The target was a chemotaxis protein from Oxalobacteraceae.

Target sequence: MNLEEALAKDGEIRQKLLAAIAEQHQLDPKSAGKVDGCMLGNWLHGEGERRFPFVKSFQPCVDAHAAFHAEVEKVVRQINLGEYDQAKAMLGSGTPCTKAFIAMVAAVRQLKTDAKL

Starting minibinder: MSKKVKGMMIELSILQDMYYDFMENPDNKDPDFVEQRDAAEALIEQLEKDLKARIEKEEAEAS

Co-folded model of the target and the binder:
């Protein structure tokens, strides 16, 4: 499993939302926040949970990842309501979405160190 | 360019974009905002070093 690739795919969700906002597109709420099968999520709830459940840095990855996707779904809903200014604001600095993404990156980097990945 | 380097470059680009947004609001003193800005800056610094080292390693191996 390549955690760098998995994390990049979750980061690309943010870019897709920004593009949809700029183009004033609608998105499929059942798929937009679940891009490419959520590679990181599948690893965290599968191999990662089996191999590293007691590594202190593991649970923060799970928590931040869940928070990120929860905020993504909220942004998708605003986009589909046509609330593009609000959706863009929700992806901005100091928001729960940005906070969750930064925490997720930090947690994955720490896990890679602690688990020698 | 390896998949690992590509992933790191995408990650860095996203963090840099987020950090740029923080710097558009230099007077924001909310502790949560400041904490996240500083966290993003620290991650960018670390990732830049790791990416440079990885590219140099892969270029040396390809020679």
């Amino acid at each position: 499993m390549n955690l760098e690739e998995a994390l990049a795919k979750d980061g690309e969700i943010r870019q897709k939302l920004l593009a949809a906002i700029a183009e004033q597109h609608q998105l499929d709420p059942k798929s937009a926040g679940k891009v490419d099968g959520c590679m990181l999520g599948n690893w965290l709830h599968g191999e990662g949970e089996r191999r590293f459940p007691f590594v202190k840095s593991f649970q923060p990855c799970v928590d931040a990842h869940a928070a990120f996707h929860a905020e993504v779904e909220k942004v998708v809903r605003q986009i589909n309501l046509g609330e593009y200014d609000q959706a863009k604001a929700m992806l901005g600095s100091g928001t729960p979405c940005t906070k969750a993404f930064i925490a997720m990156v930090a947690a994955v980097r720490q896990l890679k160190t602690d688990a020698k990945l | 360019m390896s998949k690992k380097v590509k992933g790191m470059m995408i990650e860095l680009s996203i963090l840099q974009d987020m950090y740029y947004d923080f710097m558009e609001n230099p007077d924001n003193k909310d502790p949560d905002f400041v904490e996240q800005r500083d966290a993003a800056e620290a991650l960018i610094e670390q990732l830049e070093k790791d990416l440079k080292a990885r590219i140099e390693k892969e270029e040396a191996e390809a020679s």

All structures and binding outcomes below were computed, and none was tested by experiment.

## Mutant 1

Grafting M18→H, L43→W and L47→E onto the starting design, the first incumbent, greatly loosened its predicted grip. Binder M18 had rested against target R14 and F101, and binder L43 against target V105 and A106, while binder L47 only grazed target R109. The mutant could not be placed reliably, so disruption of these largely nonpolar contacts was only a plausible explanation.

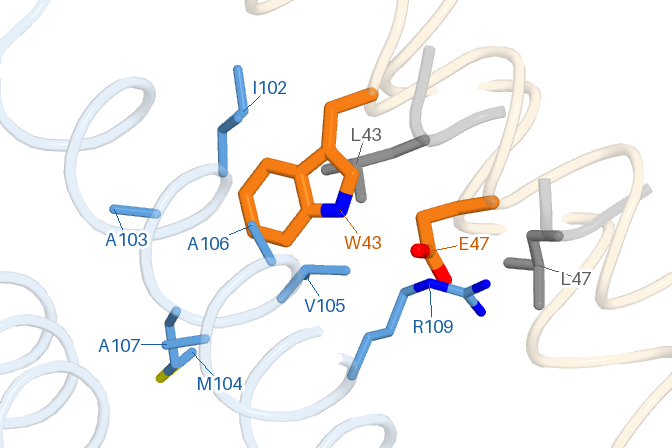
L43→W and L47→E, laid onto the incumbent's pose near target I102, V105, A106 and R109, with old side chains gray, new ones orange and target residues blue. Here and below, any dashes link polar atoms that lie close in one sampled model; only those that persist from model to model count as bonds in the text.

## Mutant 2

I14→Y with L15→W, set against the incumbent, gave much weaker predicted binding. Binder I14 had lain against target G11 and F101, and binder L15 against target V105. No dependable complex emerged, perhaps because the large aromatic rings did not fit where the two proteins' helices came close.

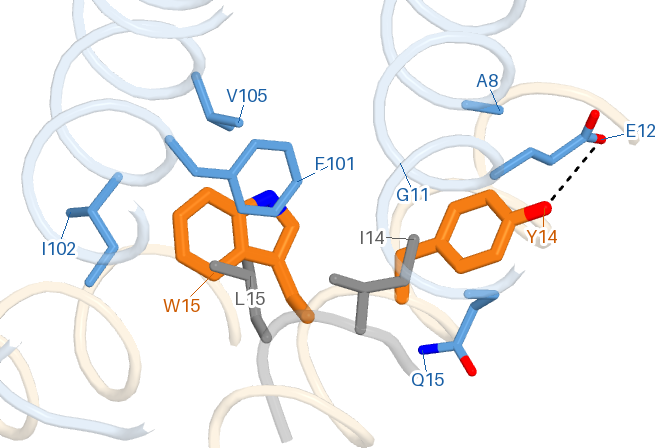
I14→Y and L15→W near target G11, F101 and V105.

## Mutant 3

K3→Y and L43→P left the design a far weaker binder in the prediction. Binder K3 had only brushed target N2 and E5, whereas binder L43 anchored helix 2 on target V105 and A106. Proline lacks the backbone hydrogen-bond donor that a helix needs and may have distorted this one, but there was no trustworthy pose to inspect.

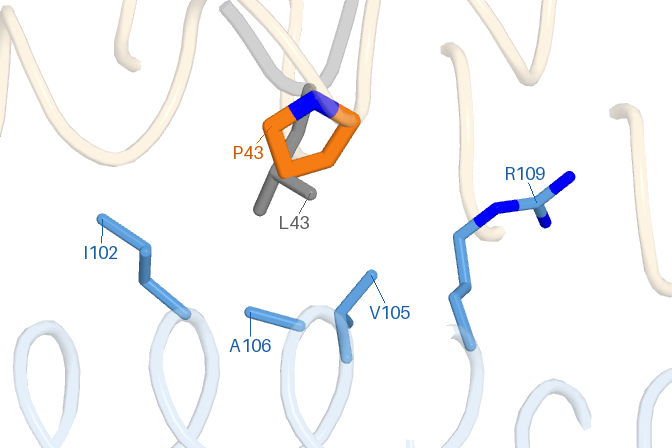
L43→P near target I102, V105, A106 and R109.

## Mutant 4

Applied together, E11→T and A40→V were predicted to be highly beneficial for binding. Binder E11 had contacted target L7, and the shorter, uncharged threonine met target V105 instead. The valine pressed against target I102, which the alanine had scarcely reached, and binder Q36 gained a hydrogen bond to the backbone of target T95. Removing a charge from nonpolar surroundings may have outweighed the loss of salt bridges to target E4 and R14, although neither substitution was tested alone. This mutant became the incumbent.

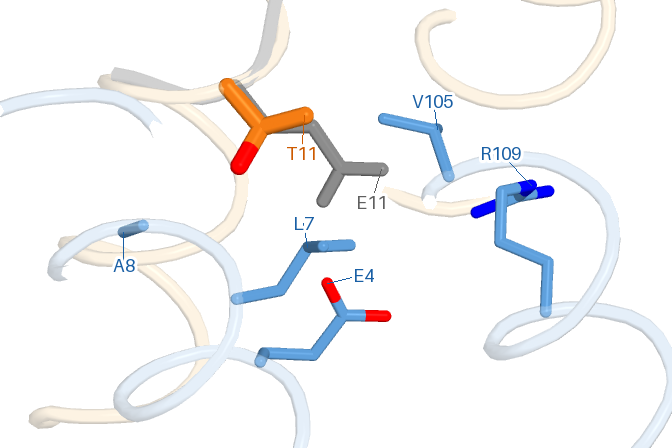
E11→T near target L7, A8 and V105.

## Mutant 5

Introducing K3→E, T11→E and F33→Y into the new incumbent loosened its modelled grip. The restored glutamate at binder position 11 gave up target V105 and formed a salt bridge with target K112, but lay close to the like charge of target E4. Binder position 3 lost its contact with target E5, while the tyrosine kept the one with target S93. Adding acids beside an acidic stretch of the target was a likely cost.

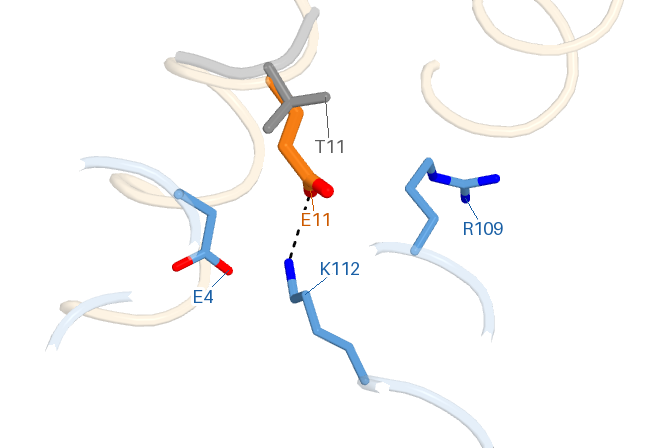
T11→E near target E4, R109 and K112, with the old binder laid onto the new pose.

## Mutant 6

L15→V, M18→F and D50→K, compared with the incumbent, gave much weaker computed binding. The charge reversal at binder position 50 removed the salt bridge to target R109. The binder also shifted, with the valine meeting target A8 and the phenylalanine adding target G11 to the methionine's former partners. The lost charge pair and the displacement may have outweighed this extra packing.

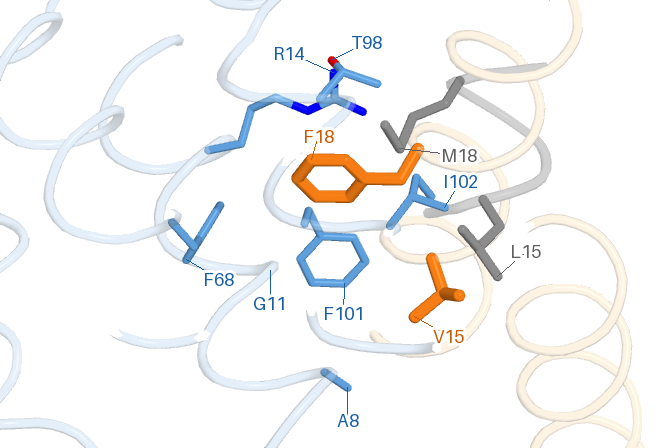
M18→F and L15→V near target A8, G11, R14, T98 and F101.

## Mutant 7

F22→Y and L43→W made the design a much poorer predicted binder. Binder F22 had lain against target S93 and T98, with a backbone hydrogen bond to the serine, but the tyrosine contacted target I102 instead. The tryptophan kept target V105 and traded target A106 for R109. Binder T11 and M18 also lost contacts, suggesting that the added bulk unsettled the wider interface.

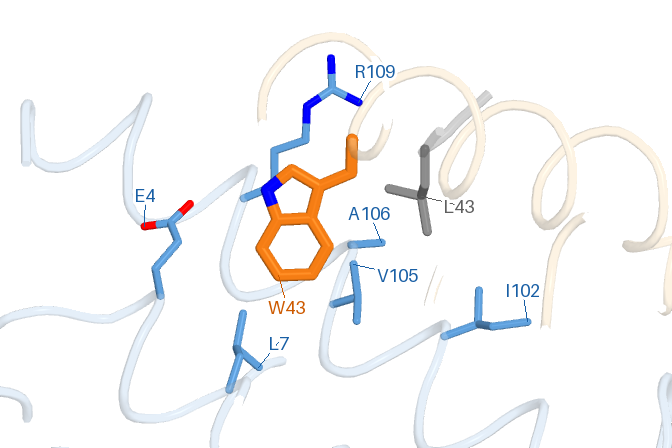
L43→W near target V105, A106 and R109.

## Mutant 8

In combination, V40→A, E41→K and R54→Q were predicted to benefit binding. The restored alanine still reached target I102, and binder positions 41 and 54 made no lasting target contact before or after. Elsewhere, binder L15 engaged target F101, binder F22 engaged target I102, and binder D32 formed a salt bridge with target K99. The helices may have seated better, but the contacts did not reveal which substitution was responsible. This mutant, which retained T11, became the incumbent.

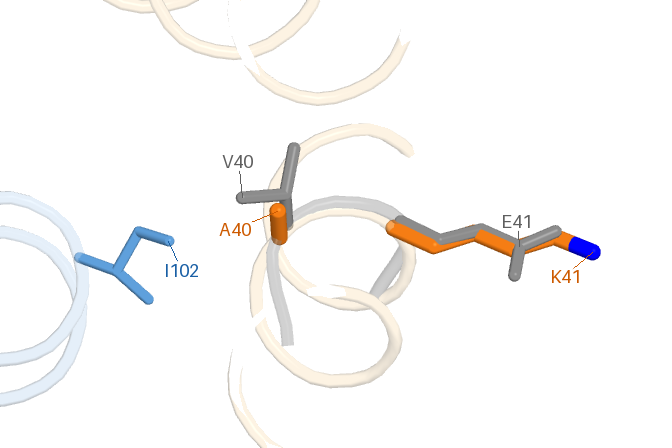
V40→A and E41→K, shown with target I102.

## Mutant 9

Adding K3→L, F22→R and D32→E to this incumbent sharply loosened its predicted hold. The leucine preserved the contact with target E5, and the glutamate preserved the salt bridge to target K99. The arginine, however, kept only target S93 and lost target T98 and I102, pointing to the missing aromatic ring as the probable cause.

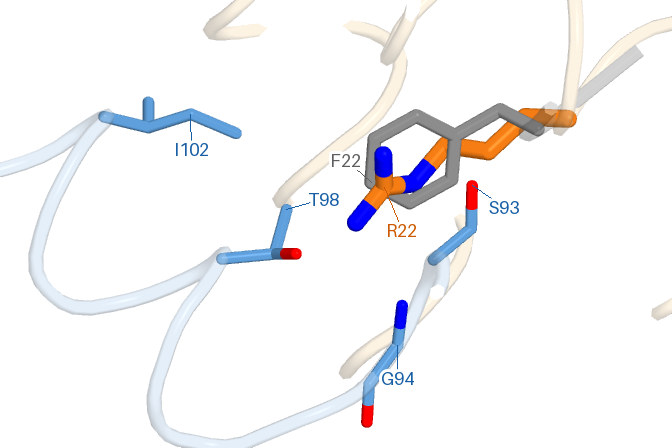
F22→R near target S93, T98 and I102.

## Mutant 10

For L15→K and F22→W versus the incumbent, the prediction was far weaker binding. Binder L15 had contacted target F101, and binder F22 had spanned target S93, T98 and I102. No reliable arrangement was found for the mutant. A charge beside the target's phenylalanine and an oversized ring at binder position 22 could each have contributed.

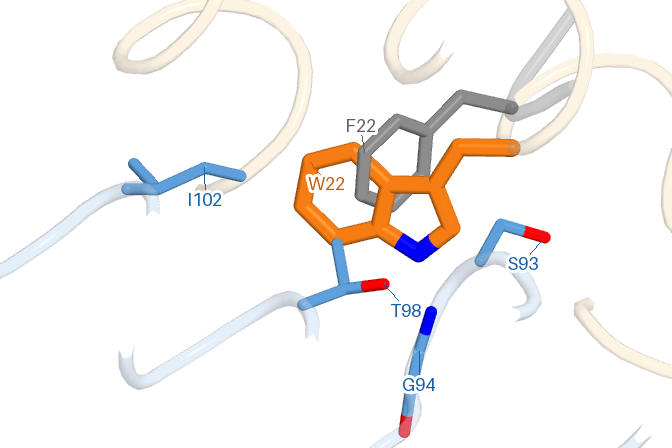
F22→W, laid onto the incumbent's pose near target S93, T98 and I102.

## Mutant 11

D32→E and A39→L left the design an about equally good binder in the model. The longer acid maintained the salt bridge to target K99. The leucine reached target I102 and A106, where the alanine had made little contact, but this added packing brought no evident net gain. The incumbent was retained.

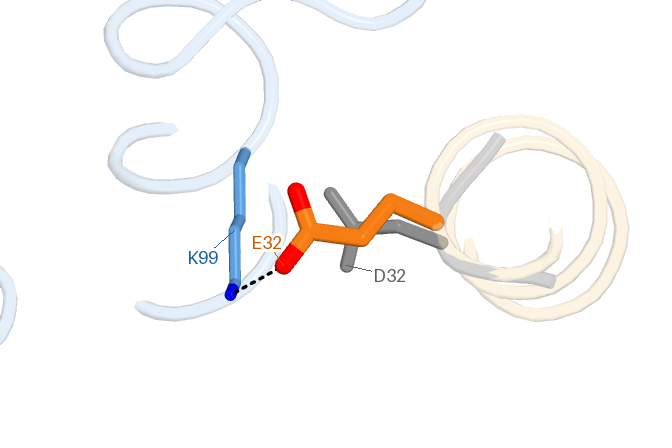
D32→E beside target K99.

## Mutant 12

Applied to the incumbent, L15→P, M18→Q and A40→T were predicted to be severely detrimental. The proline, a likely disturbance to binder helix 1, contacted target I102 rather than F101. The glutamine formed hydrogen bonds with target S93 but abandoned target R14 and F101, and the threonine lost target I102. The new polar bonds apparently did not compensate for the lost packing.

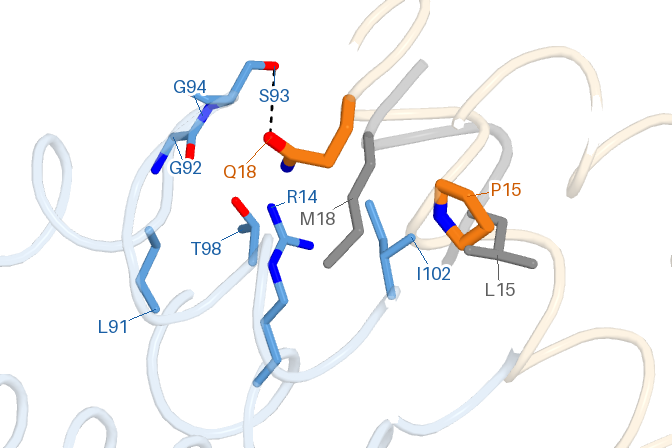
M18→Q and L15→P near target R14, S93, T98 and I102.

## Mutant 13

Grafting M8→K, F33→S and L47→Y onto the incumbent weakened its computed grip. The lysine formed a salt bridge with target E4 but approached the positive charge of target K112. The tyrosine hydrogen-bonded to target E4 and lay against target V105 and R109, while the serine largely withdrew from target S93. Binder K3 and K4 also lost contacts, and together these costs may have exceeded the gains.

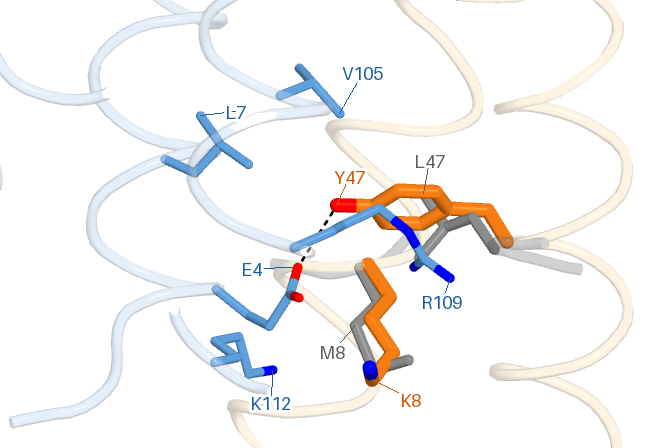
L47→Y and M8→K near target E4, V105, R109 and K112.

## Mutant 14

M8→R, F22→H and F33→H, relative to the incumbent, gave weaker predicted binding. Like lysine before it, the arginine paired with target E4 at the price of nearing target K112. Binder H22 lost target T98 and I102, and binder H33 only skimmed target S93 and G94. The smaller, more polar rings seemed to cover this region less well than phenylalanine.

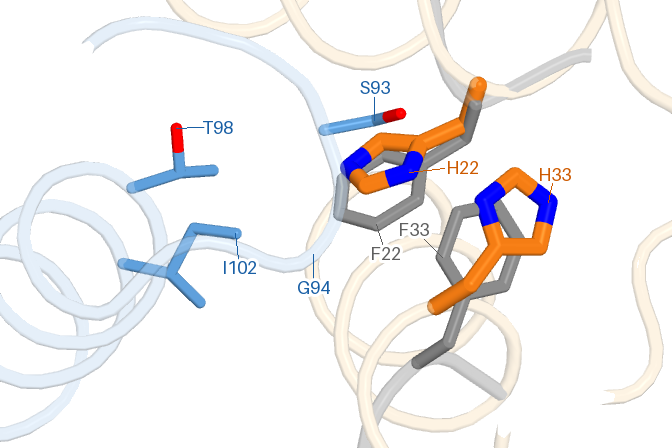
F22→H and F33→H near target S93, G94, T98 and I102.

## Mutant 15

D21→Q, D32→W and Q36→L produced a much weaker binder in the prediction. The tryptophan lay across target G94, T95 and K99 but could not form the aspartate's salt bridge. The leucine exchanged target G94 for T98 and I102, binder A40 lost target I102, and binder Q21 remained peripheral. Surrounding target K99 with nonpolar groups in place of polar ones was probably unfavorable.

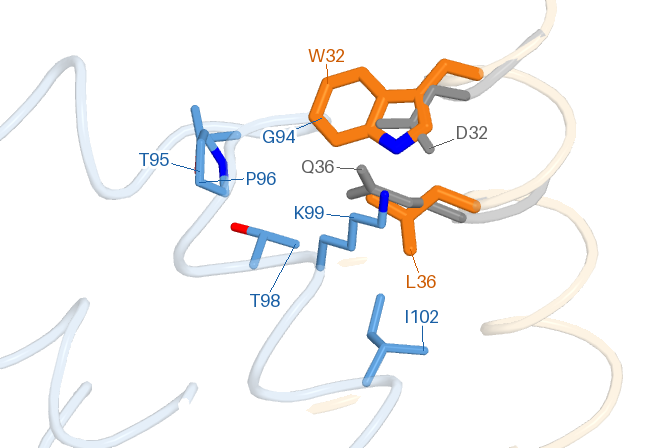
Q36→L and D32→W near target G94, T95, T98, K99 and I102.

## Mutant 16

Together, G7→A, D32→Y and Q46→K were predicted to be detrimental to binding. The alanine added contacts with target E4 and E5, while the lysine lost the glutamine's marginal contact with target R109. The tyrosine rested against target G94 and K99 without pairing the latter's charge, which again suggested that packing was a poor replacement for that salt bridge.

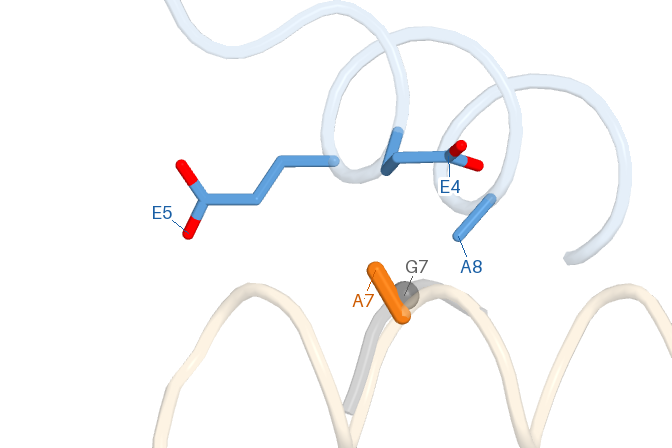
G7→A near target E4, E5 and A8.

## Mutant 17

Placing D17→S, M18→S and D32→A in the incumbent greatly loosened its expected grip. Binder D17 had no stable target partner, so the other two substitutions were the likelier causes. Serine at binder position 18 was too short to maintain contact with target R14, T98 and F101, and the alanine gave up the salt bridge to target K99.

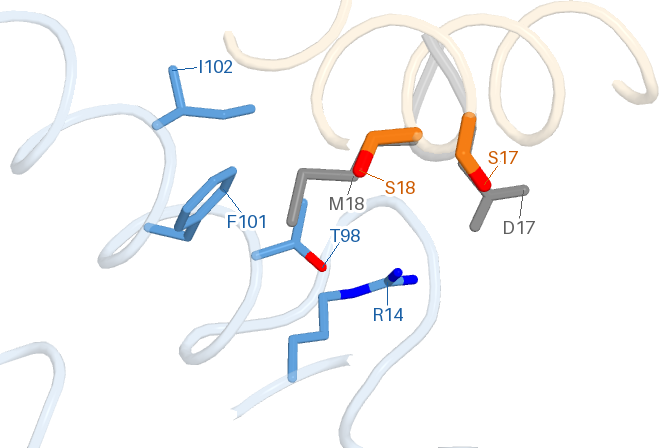
M18→S and D17→S near target R14, T98 and F101.

## Mutant 18

With M18→A and D32→M, modelled binding was far weaker than the incumbent's. The alanine kept only a glancing contact with target R14, and the methionine hardly reached target K99. As in the preceding mutant, the central packing and the salt bridge disappeared together, so their contributions could not be separated.

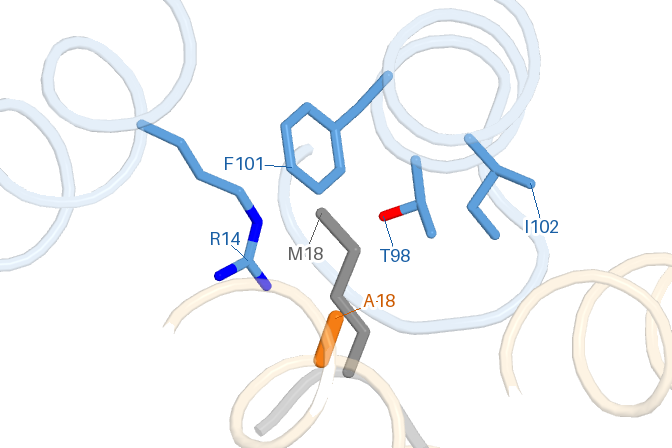
M18→A near target R14, T98 and F101.

## Mutant 19

T11→F and D32→Q left the design a much weaker predicted binder. The phenylalanine reached target L7, A8 and F101 as well as V105, but binder K3 and K4 lost their contacts with target E5 and E4, respectively. The neutral glutamine could not sustain the salt bridge to target K99. That loss, crowding by the ring, or both may have been responsible.

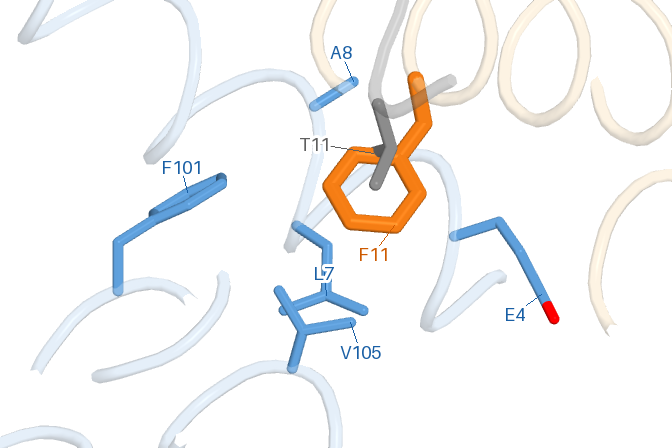
T11→F near target L7, A8, F101 and V105.

## Final design and target preferences

Mutant 8 was the best design overall and was predicted to bind far better than the start, from which it differed by E11→T, E41→K and R54→Q.

Final sequence: MSKKVKGMMITLSILQDMYYDFMENPDNKDPDFVEQRDAAKALIEQLEKDLKAQIEKEEAEAS

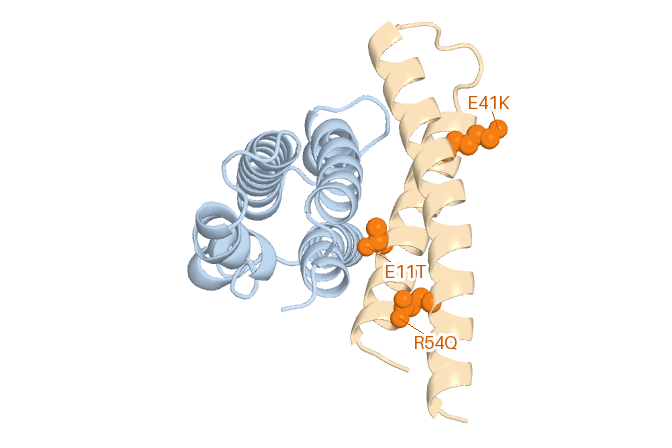
The final complex, with the target pale blue, the binder pale orange and the side chains that differ from the start as orange spheres.

The predictions favored a closely fitted nonpolar center. On binder helix 1, I14, L15 and M18 gathered around target F101, with the methionine also reaching target R14 and T98, while binder F22 spanned target S93, T98 and I102. On helix 2, binder A40 and L43 covered target I102, V105 and A106, and binder F33 met the target loop at S93. The best designs had small, uncharged threonine at binder position 11, facing target V105.

Around this center, the predictions favored acids opposite the target's basic residues: aspartate or glutamate at binder position 32 for target K99, and aspartate at binder position 50 for target R109. They disfavored proline within either helix, larger aromatics at binder positions 11, 14, 15, 18, 22 and 43, small or polar replacements for binder M18, F22 and F33, and positive charge at binder position 8, near target K112. Additional contacts did not by themselves signal a better design. Because every mutant combined substitutions, these preferences for individual positions remained inferences.